# An antibody Fv against the LppP/LprE family lipoprotein of Kocuria tytonis

The starting design was an antibody Fv that sat with its long CDR-H3 across the strands of this lipoprotein, flanked by the other heavy-chain loops and the light chain. All structures and outcomes here were computed from predicted interfaces, and none was measured.

Target: MARWGGTLPRPFSGGSTTDNAWDLDSADTSTYNKCAELSWITLTVKGATASSPHVVLLFHNNEYVGTTTIDSFGFEPTVVRVDTSTLDIIYHYMLTGDSNAQPSGLAHSTYTWDFRTDVLSEHGDLPPGQK

Starting design: VH: QVQLVQSGAEVKKPGASVKVSCKASGYTFTDLNIHWVRQAPGQGLEWMGTISPILGGTNYAQKFQGRVSMTRDTSTSTVYMELSSLRYEDTAVYYCARSPGYVRGGYGIQRGFVFDYWGQGTLVTVSS VL: QSVLTQPASVSGSPGQSITISCTGTSSDIGRYDVVSWYQQHPGKAPKLMIYEVSKRPSGVSSRFSGSKSGNTASLTISGLQAEDEADYYCFSKDDSYRRVFGGGTKLTVL

This is the structural model for those sequences.
């Protein structure tokens, strides 16, 4: 295998049907800004519930550059633009005693596009066991 | 194994258009960007642009802006490059090439300035 | 416009080391660590030899190494072999996001 793996996970492991595809038609594209150093689009699946798979796509200007996580994750994250090159993301996850609709776990990460090195840098945490 | 297989050679007249295809296999097509690079006979390599198959976004070199169009068909894992208003100096071999990704920390990144796999090339000849 | 300057040709004997230079400016090679190098044999597609200045992809011989100093990137081939005879291109970007190849260097193995 080449030195890379794919950067976009599938929504469900082992899936082989269109039900395992990301719902691009319903995605909120208002978060995309081709003029920003870093922008995003959050995807989920058709008929999603709170814990359904999500992924956050990252863009540098008009070019897709990858995802915030290696694997898909449950629950819609909170994504906040700090400036044209920096996003703050809060991931939500289940703690013992939570209902599926009310995850109380929080993991906070910051993603910055460093224009001098042209590298995405990440600082912070992901949900437990998440890559 | 990763493969990029391009359509066959084309002969076109000045003023016409050409559309070259590049079919990807051996990886998830929507994961990684595809670039187009050309090489005129006896000359060096020239980057033309990129397409992000996930959403179809494109970025073109200024020299080709207005004459080049890159599209993709996710159902066939194929990208297309169309060059219009052909001139004699557009005679070249046209390559598609893939950017690799890598995993670091808790996220993946693509390297838009690295081309790890290339198609075999498509000769486009512009002559009257 | 950014220009990456390579010597038109270099030559060496089997077993020797040779170095191919790629000179830009402080707005491209000097600023960004994204330089990659490609080998191209006649009639063939280019092959990635070095990326991010000095990293070697799997399957590329350790005889190939890359470095940079100031505004010049270098590809070094040690233990020169006949099959190394090819054209070599550097590639980088500049502050204006222009992606550019160097002019290419023909390596002849004598």
């Amino acid at each position: 295998m080449a030195r890379w793996g794919g950067t976009l996970p599938r929504p469900f492991s082992g899936g082989s049907t269109t039900d395992n595809a990301w719902d691009l038609d319903s995605a909120d594209t208002s978060t995309y800004n081709k003029c920003a150093e870093l922008s995003w689009i959050t995807l989920t699946v058709k008929g999603a519930t709170a814990s359904s798979p999500h992924v956050v796509l990252l863009f540098h200007n008009n070019e897709y550059v990858g995802t915030t996580t290696i694997d898909s994750f449950g629950f819609e994250p909170t994504v906040v633009r700090v400036d044209t090159s920096t996003l703050d993301i809060i991931y939500h996850y289940m703690l013992t005693g939570d209902s599926n609709a009310q995850p109380s776990g929080l993991a906070h990460s910051t993603y910055t596009w460093d224009f001098r090195t042209d590298v995405l840098s990440e600082h912070g945490d992901l949900p437990p066991g998440q890559k | 194994q990763v493969q990029l297989v391009q359509s066959g050679a084309e002969v076109k007249k000045p003023g016409a258009s050409v559309k070259v295809s590049c079919k990807a296999s051996g990886y998830t097509f929507t994961d990684l960007n595809i670039h187009w690079v050309r090489q005129a006979p006896g000359q060096g390599l020239e980057w033309m642009g990129t397409i992000s198959p996930i959403l179809g976004g494109t970025n073109y070199a200024q020299k080709f802006q207005g004459r080049v169009s890159m599209t993709r068909d996710t159902s066939t894992s194929t990208v297309y490059m169309e060059l219009s208003s052909l001139r004699y100096e557009d005679t070249a071999v046209y390559y598609c090439a893939r950017s690799p990704g890598y995993v670091r920390g808790g996220y993946g990144i693509q390297r838009g300035f690295v081309f790890d796999y290339w198609g075999q090339g498509t000769l486009v000849t512009v002559s009257s | 416009q950014s220009v990456l300057t390579q010597p038109a040709s270099v030559s060496g004997s089997p077993g020797q080391s040779i170095t191919i230079s790629c000179t830009g400016t402080s707005s491209d090679i000097g600023r960004y660590d994204v330089v990659s190098w490609y080998q191209q044999h006649p009639g063939k597609a280019p092959k990635l030899m070095i990326y991010e200045v000095s990293k070697r992809p799997s399957g590329v011989s350790s005889r190939f190494s890359g470095s940079k100093s100031g505004n010049t990137a270098s590809l070094t081939i040690s233990g020169l072999q006949a099959e190394d005879e090819a054209d070599y291109y550097c590639f980088s970007k500049d502050d204006s996001y222009r992606r550019v190849f160097g002019g290419g260097t023909k390596l002849t193995v004598l």

Binder residues carry H: or L: for the heavy or light chain, and target residues have no prefix. Numbering is sequential along each chain and follows no antibody scheme.

H:Asn33 and H:Ser52 hydrogen-bonded to the backbone of Tyr64, while H:Gln110 paired backbones with Val65. H:Pro100 rested on Trp4, and H:Leu55 on Phe59. Salt bridges joined L:Lys93 to Asp118 and L:Arg99 to Glu63.

## The target's N-terminus and the Tyr64 strand

The first variant, H:Tyr27Phe with H:Gly101Arg, was predicted to bind more weakly than the start. Position H:27 had no lasting target contact either way. The arginine only skimmed Trp4 through Thr7, Val65 and Thr67, while the pose shifted and H:Gln110 lost its backbone bond to Val65. Bulk at H:101 may have been responsible, though it was not tested alone.

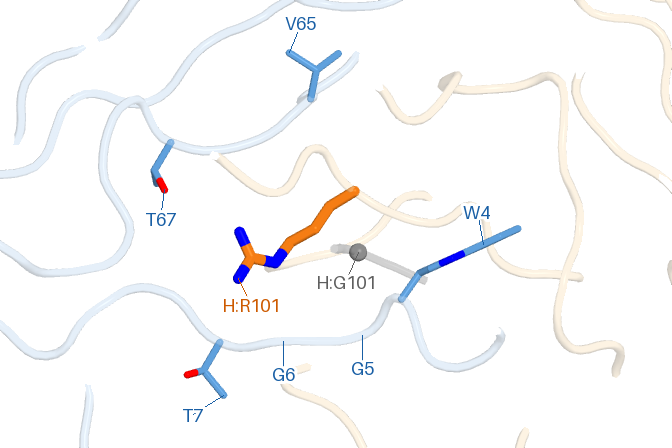
H:Gly101Arg near Trp4 through Thr7, Val65 and Thr67, with the old side chain gray, the new one orange and target residues blue. Each close-up shows one of several predicted models, with close polar atoms joined by dashes; the text counts only contacts that most of the models share.

H:Ser52Tyr with L:Pro57Tyr was predicted to bind far more weakly, and no reliable pose emerged. L:Pro57 had made no consistent contact, so the likelier cause was replacing the small serine that bonded to Tyr64 with a large ring.

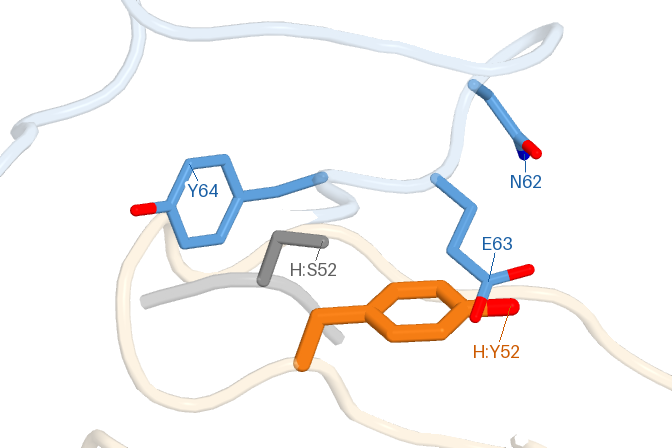
H:Ser52Tyr beside Asn62, Glu63 and Tyr64.

L:Arg31Gly with L:Tyr51Phe was predicted to bind more tightly and became the working design. Position L:31 only brushed Arg116 before and after. At framework position L:51, tyrosine had grazed Arg3, whereas phenylalanine packed against Trp4, a plausible partner for a nonpolar ring. H:Asn59 also gained a hydrogen bond to Glu63. Either substitution could have supplied the benefit.

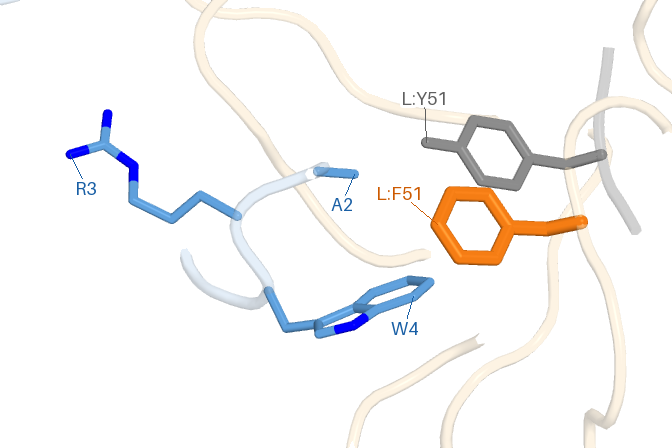
L:Tyr51Phe beside Ala2, Arg3 and Trp4.

With H:Asn33Tyr alone, the Fv was predicted to bind far more weakly than the working design and could not be placed with confidence. Asparagine's short amide had bonded to the Tyr64 backbone, a geometry that tyrosine probably could not reproduce in that space.

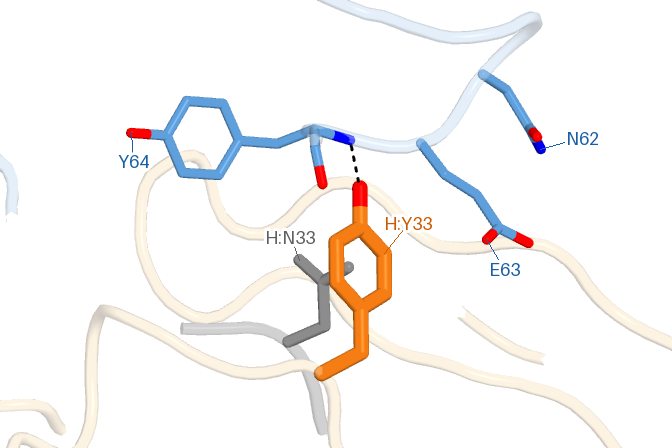
H:Asn33Tyr beside Asn62, Glu63 and Tyr64.

The H:Tyr102Leu variant was predicted to bind more weakly. Tyrosine had lain against Ala2 and Arg3, but leucine met Tyr64 in a shifted pose, and H:Ile54 lost Leu24. The new hydrophobic contact apparently did not repay the rearrangement.

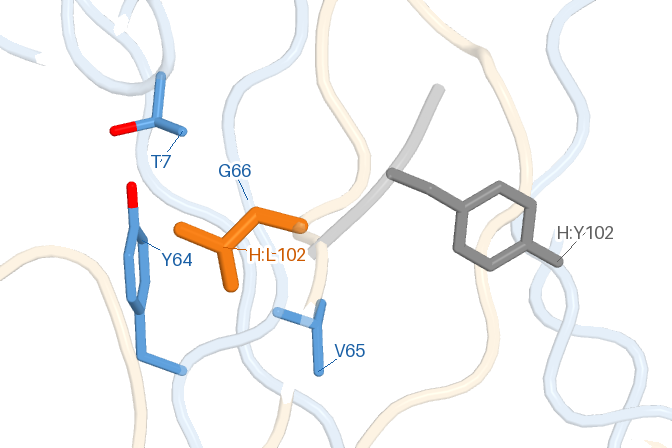
H:Tyr102Leu near Thr7, Tyr64, Val65 and Gly66, with the old binder overlaid on the new pose.

Combining H:Asn33Met and H:Gln110Val gave a variant predicted to bind far more weakly, with no dependable pose. Both original side chains had hydrogen-bonded to the Tyr64 backbone, and H:Gln110 had also paired with Val65. Nonpolar replacements probably left that strand short of partners, although their separate costs were unknown.

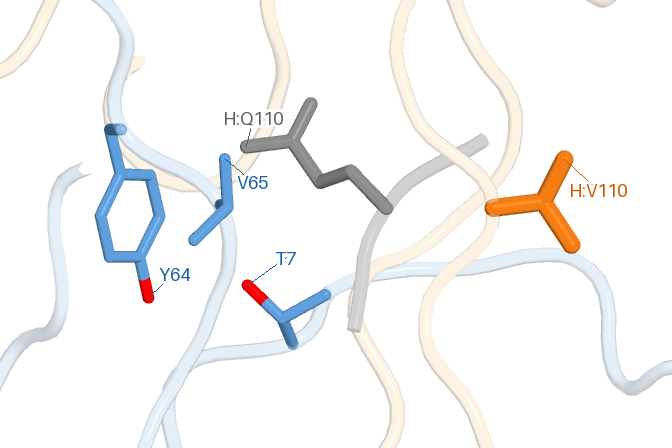
H:Gln110Val near Thr7, Tyr64 and Val65, with the variant overlaid on the earlier design's pose.

## The Leu24 patch and neighbouring loops

H:Leu55Phe with H:Gly108Leu was predicted to bind more tightly, and both were carried forward. Where H:Leu55 had touched Phe59, phenylalanine reached a largely hydrophobic patch of Leu24, Ala27, Thr29, Ile41, Leu43 and Leu57. H:Leu108 kept glycine's backbone bond to Thr67 and added packing against Gly6, Thr7 and Thr67. CDR-H3 also gained backbone bonds to Arg3 and Gly6. Both substitutions plausibly filled available space, but their contributions were not separated.

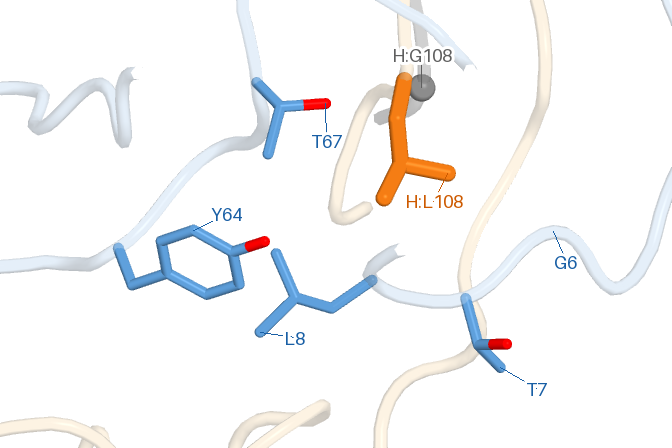
H:Gly108Leu among Gly6, Thr7, Leu8, Tyr64 and Thr67.

H:Ser52Ala with H:Phe113Asn was predicted to bind far more weakly. Alanine lacked the hydroxyl that had bonded to Tyr64, and asparagine exchanged packing against Asp118 for a hydrogen bond. The pose moved, and the salt bridge from H:Asp31 to Arg10 broke. Both larger and smaller residues at H:52 had now accompanied large losses, suggesting that serine's bond mattered, though neither was tested alone.

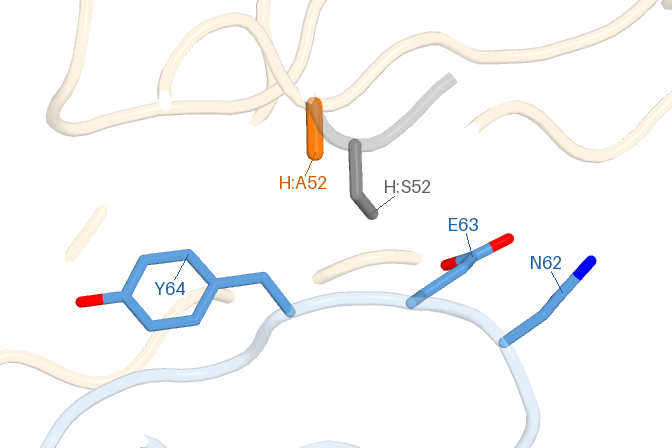
H:Ser52Ala beside Asn62, Glu63 and Tyr64.

The variant carrying H:Asp31Ile and H:Val103Tyr was predicted to bind more weakly. Isoleucine touched Thr7 but gave up Leu8 and the Arg10 salt bridge. Valine had bonded to the Arg3 backbone and packed against Arg3 and Ile70, whereas tyrosine found no stable partner. Either loss could explain the result.

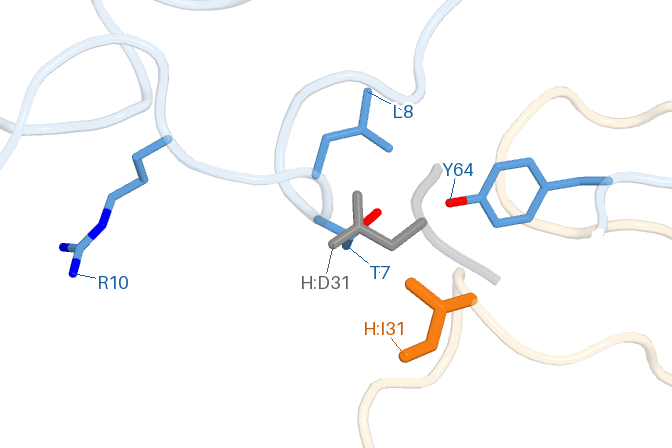
H:Asp31Ile near Thr7, Leu8, Arg10 and Tyr64.

H:Tyr102Glu was predicted to bind more tightly and joined the working design. Tyrosine had contacted Ala2 and Trp4, glutamate kept only Ala2, and H:Val114 also lost Trp4, so the contacts did not explain the gain. A negative charge near Arg3 might have offered something leucine could not, but no salt bridge appeared.

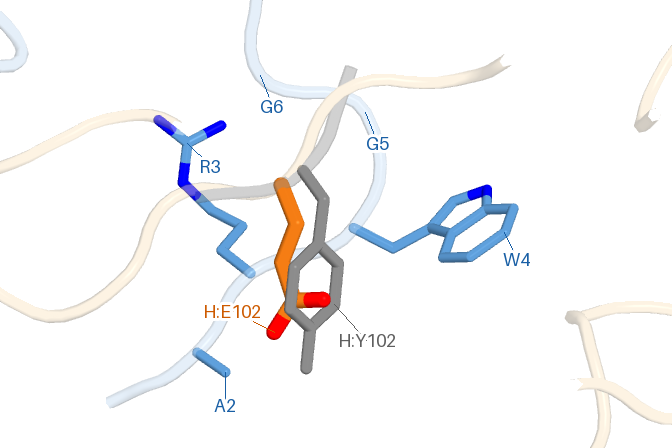
H:Tyr102Glu alongside Ala2 through Gly6.

## Around Trp4, Arg10 and Glu63

H:Pro100Ala with H:Gly112Ile was predicted to bind more weakly. Alanine lost proline's contact with Trp4, while isoleucine pressed against Glu63 and Val65, where glycine had scarcely reached Glu63. The pose shifted, sacrificing the Arg10 salt bridge and the bond from H:Ser52 to Tyr64, which probably outweighed the added packing.

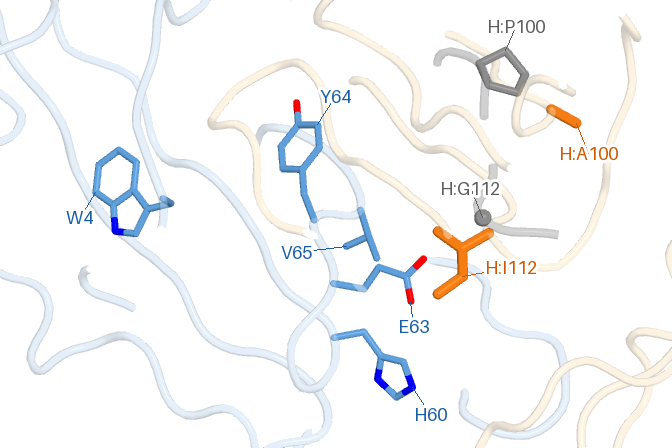
H:Gly112Ile and H:Pro100Ala with Trp4, His60 and Glu63 through Val65.

With H:Asp31Thr and H:Arg104Tyr, the Fv was predicted to bind more weakly. Threonine bonded to the Gly6 backbone and lay along Gly6 through Leu8, but had no charge to pair with Arg10. Position H:104 went from marginal contact to none that persisted, and H:Phe55 lost Leu43 and Leu57. As with isoleucine, the result hinted that charge mattered at H:31, without isolating it.

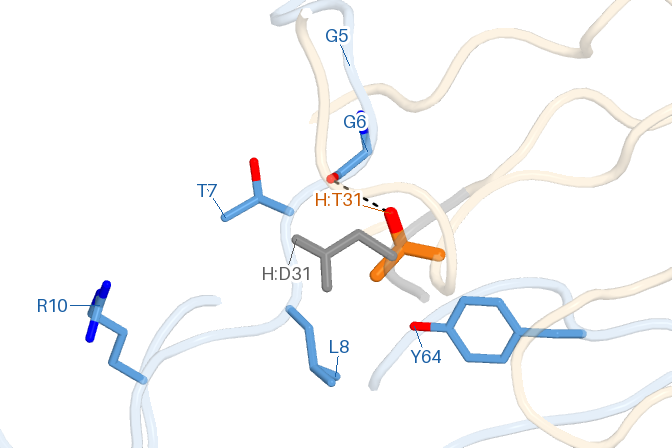
H:Asp31Thr near Gly5 through Leu8, Arg10 and Tyr64.

H:Leu108His with L:Arg99Tyr was predicted to bind about as tightly as the working design and was not kept. Histidine preserved the backbone pairing with Thr67 and added hydrogen bonds to Thr67 and the Thr7 backbone. Tyrosine replaced the Glu63 salt bridge with a hydrogen bond. A gain may have cancelled a loss, or both substitutions may have been neutral.

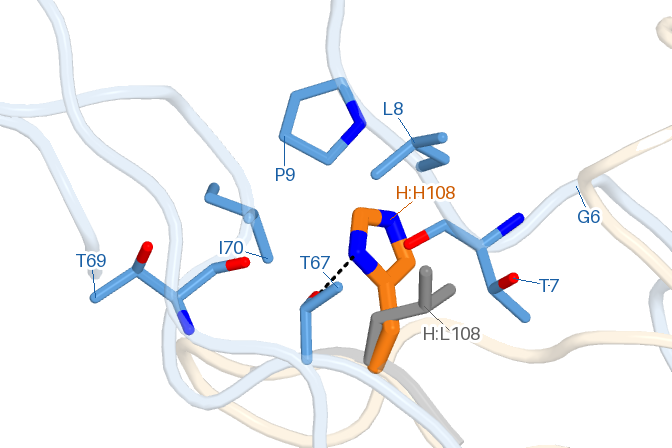
H:Leu108His among Gly6 through Pro9, Thr67, Thr69 and Ile70.

H:Glu102Tyr with L:Phe51Tyr, restoring both starting tyrosines, was predicted to bind more weakly. Position L:51 stayed against Trp4, and H:Tyr102 exchanged Ala2 for Trp4, which H:Val114 and H:Asp116 now touched too. More contact with the tryptophan was evidently not enough. The result agreed with the earlier preference for glutamate at H:102 and left the role of L:51 unresolved.

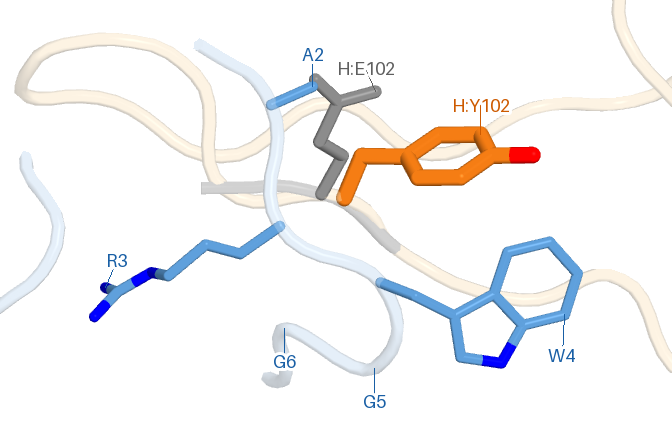
H:Glu102Tyr alongside Ala2 through Gly6.

Pairing H:Gly105Asn with H:Gly112Leu gave a variant predicted to bind more weakly. Position H:105 remained at the fringe near Lys131. Leucine lodged against Val65 and Trp113, but H:Gly101 lost its backbone bond to Gly6 and H:Phe55 lost Leu57. Replacing either glycine may have strained the loop.

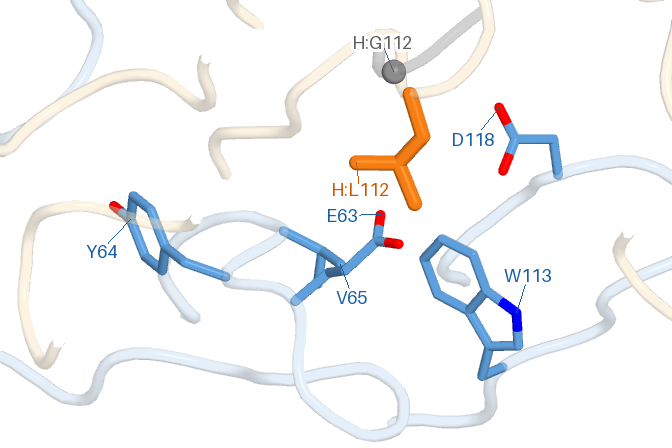
H:Gly112Leu near Glu63 through Val65, Trp113 and Asp118.

On its own, H:Gly112Ile was predicted to bind more weakly. Isoleucine gained packing against His60, Glu63 and Val65, yet H:Thr28 and H:Asp31 lost their interactions with Arg10, and H:Ile54 lost Leu24. This substitution was thus costly even with H:Pro100 intact, suggesting that bulk here disturbed the seating of the other loops.

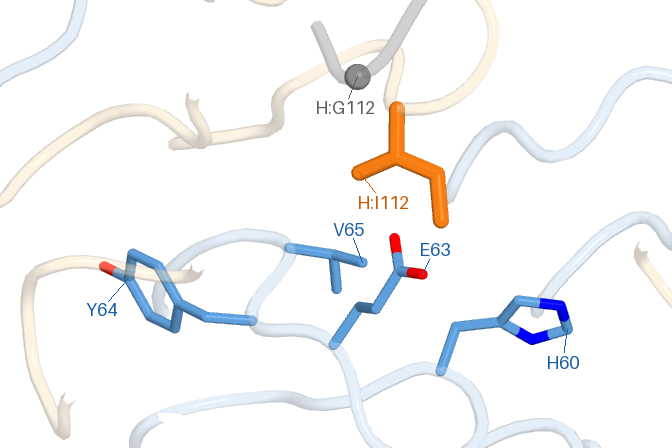
H:Gly112Ile beside His60, Glu63, Tyr64 and Val65.

## The interface as a whole

The best design combined H:Leu55Phe, H:Tyr102Glu, H:Gly108Leu, L:Arg31Gly and L:Tyr51Phe. It was predicted to bind far more tightly than the start, with a confidently modelled interface.

Final design: VH: QVQLVQSGAEVKKPGASVKVSCKASGYTFTDLNIHWVRQAPGQGLEWMGTISPIFGGTNYAQKFQGRVSMTRDTSTSTVYMELSSLRYEDTAVYYCARSPGEVRGGYLIQRGFVFDYWGQGTLVTVSS VL: QSVLTQPASVSGSPGQSITISCTGTSSDIGGYDVVSWYQQHPGKAPKLMIFEVSKRPSGVSSRFSGSKSGNTASLTISGLQAEDEADYYCFSKDDSYRRVFGGGTKLTVL

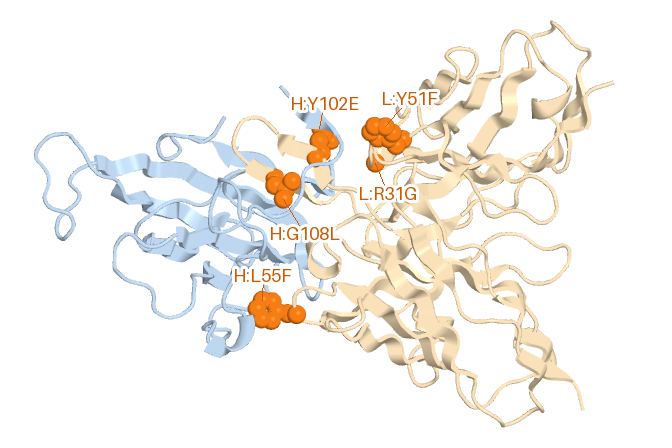
The whole final complex, with the target pale blue, the binder pale orange and side chains that differ from the start as orange spheres.

The predictions favored a binder that hydrogen-bonded to the target's exposed backbone. Compact polar side chains at H:Asn33 and H:Ser52 met Tyr64, while the CDR-H3 backbone paired with Val65, Thr67, Ile70 and the N-terminal segment. Around that core, they favored an aromatic ring at H:55 for the Leu24 patch, leucine or possibly histidine at H:108, and H:Pro100 and L:Phe51 against Trp4, although these preferences came from paired substitutions. Glutamate beat tyrosine at H:102 in a direct comparison. The best design also kept complementary charges at H:Asp31, L:Lys93 and L:Arg99, facing Arg10, Asp118 and Glu63 respectively.

The predictions argued against bulky or nonpolar replacements for the residues bonding to Tyr64, and against large side chains at H:Gly112 and perhaps H:Gly101. Extra local packing was often a poor trade when the pose shifted or the Arg10 salt bridge was lost.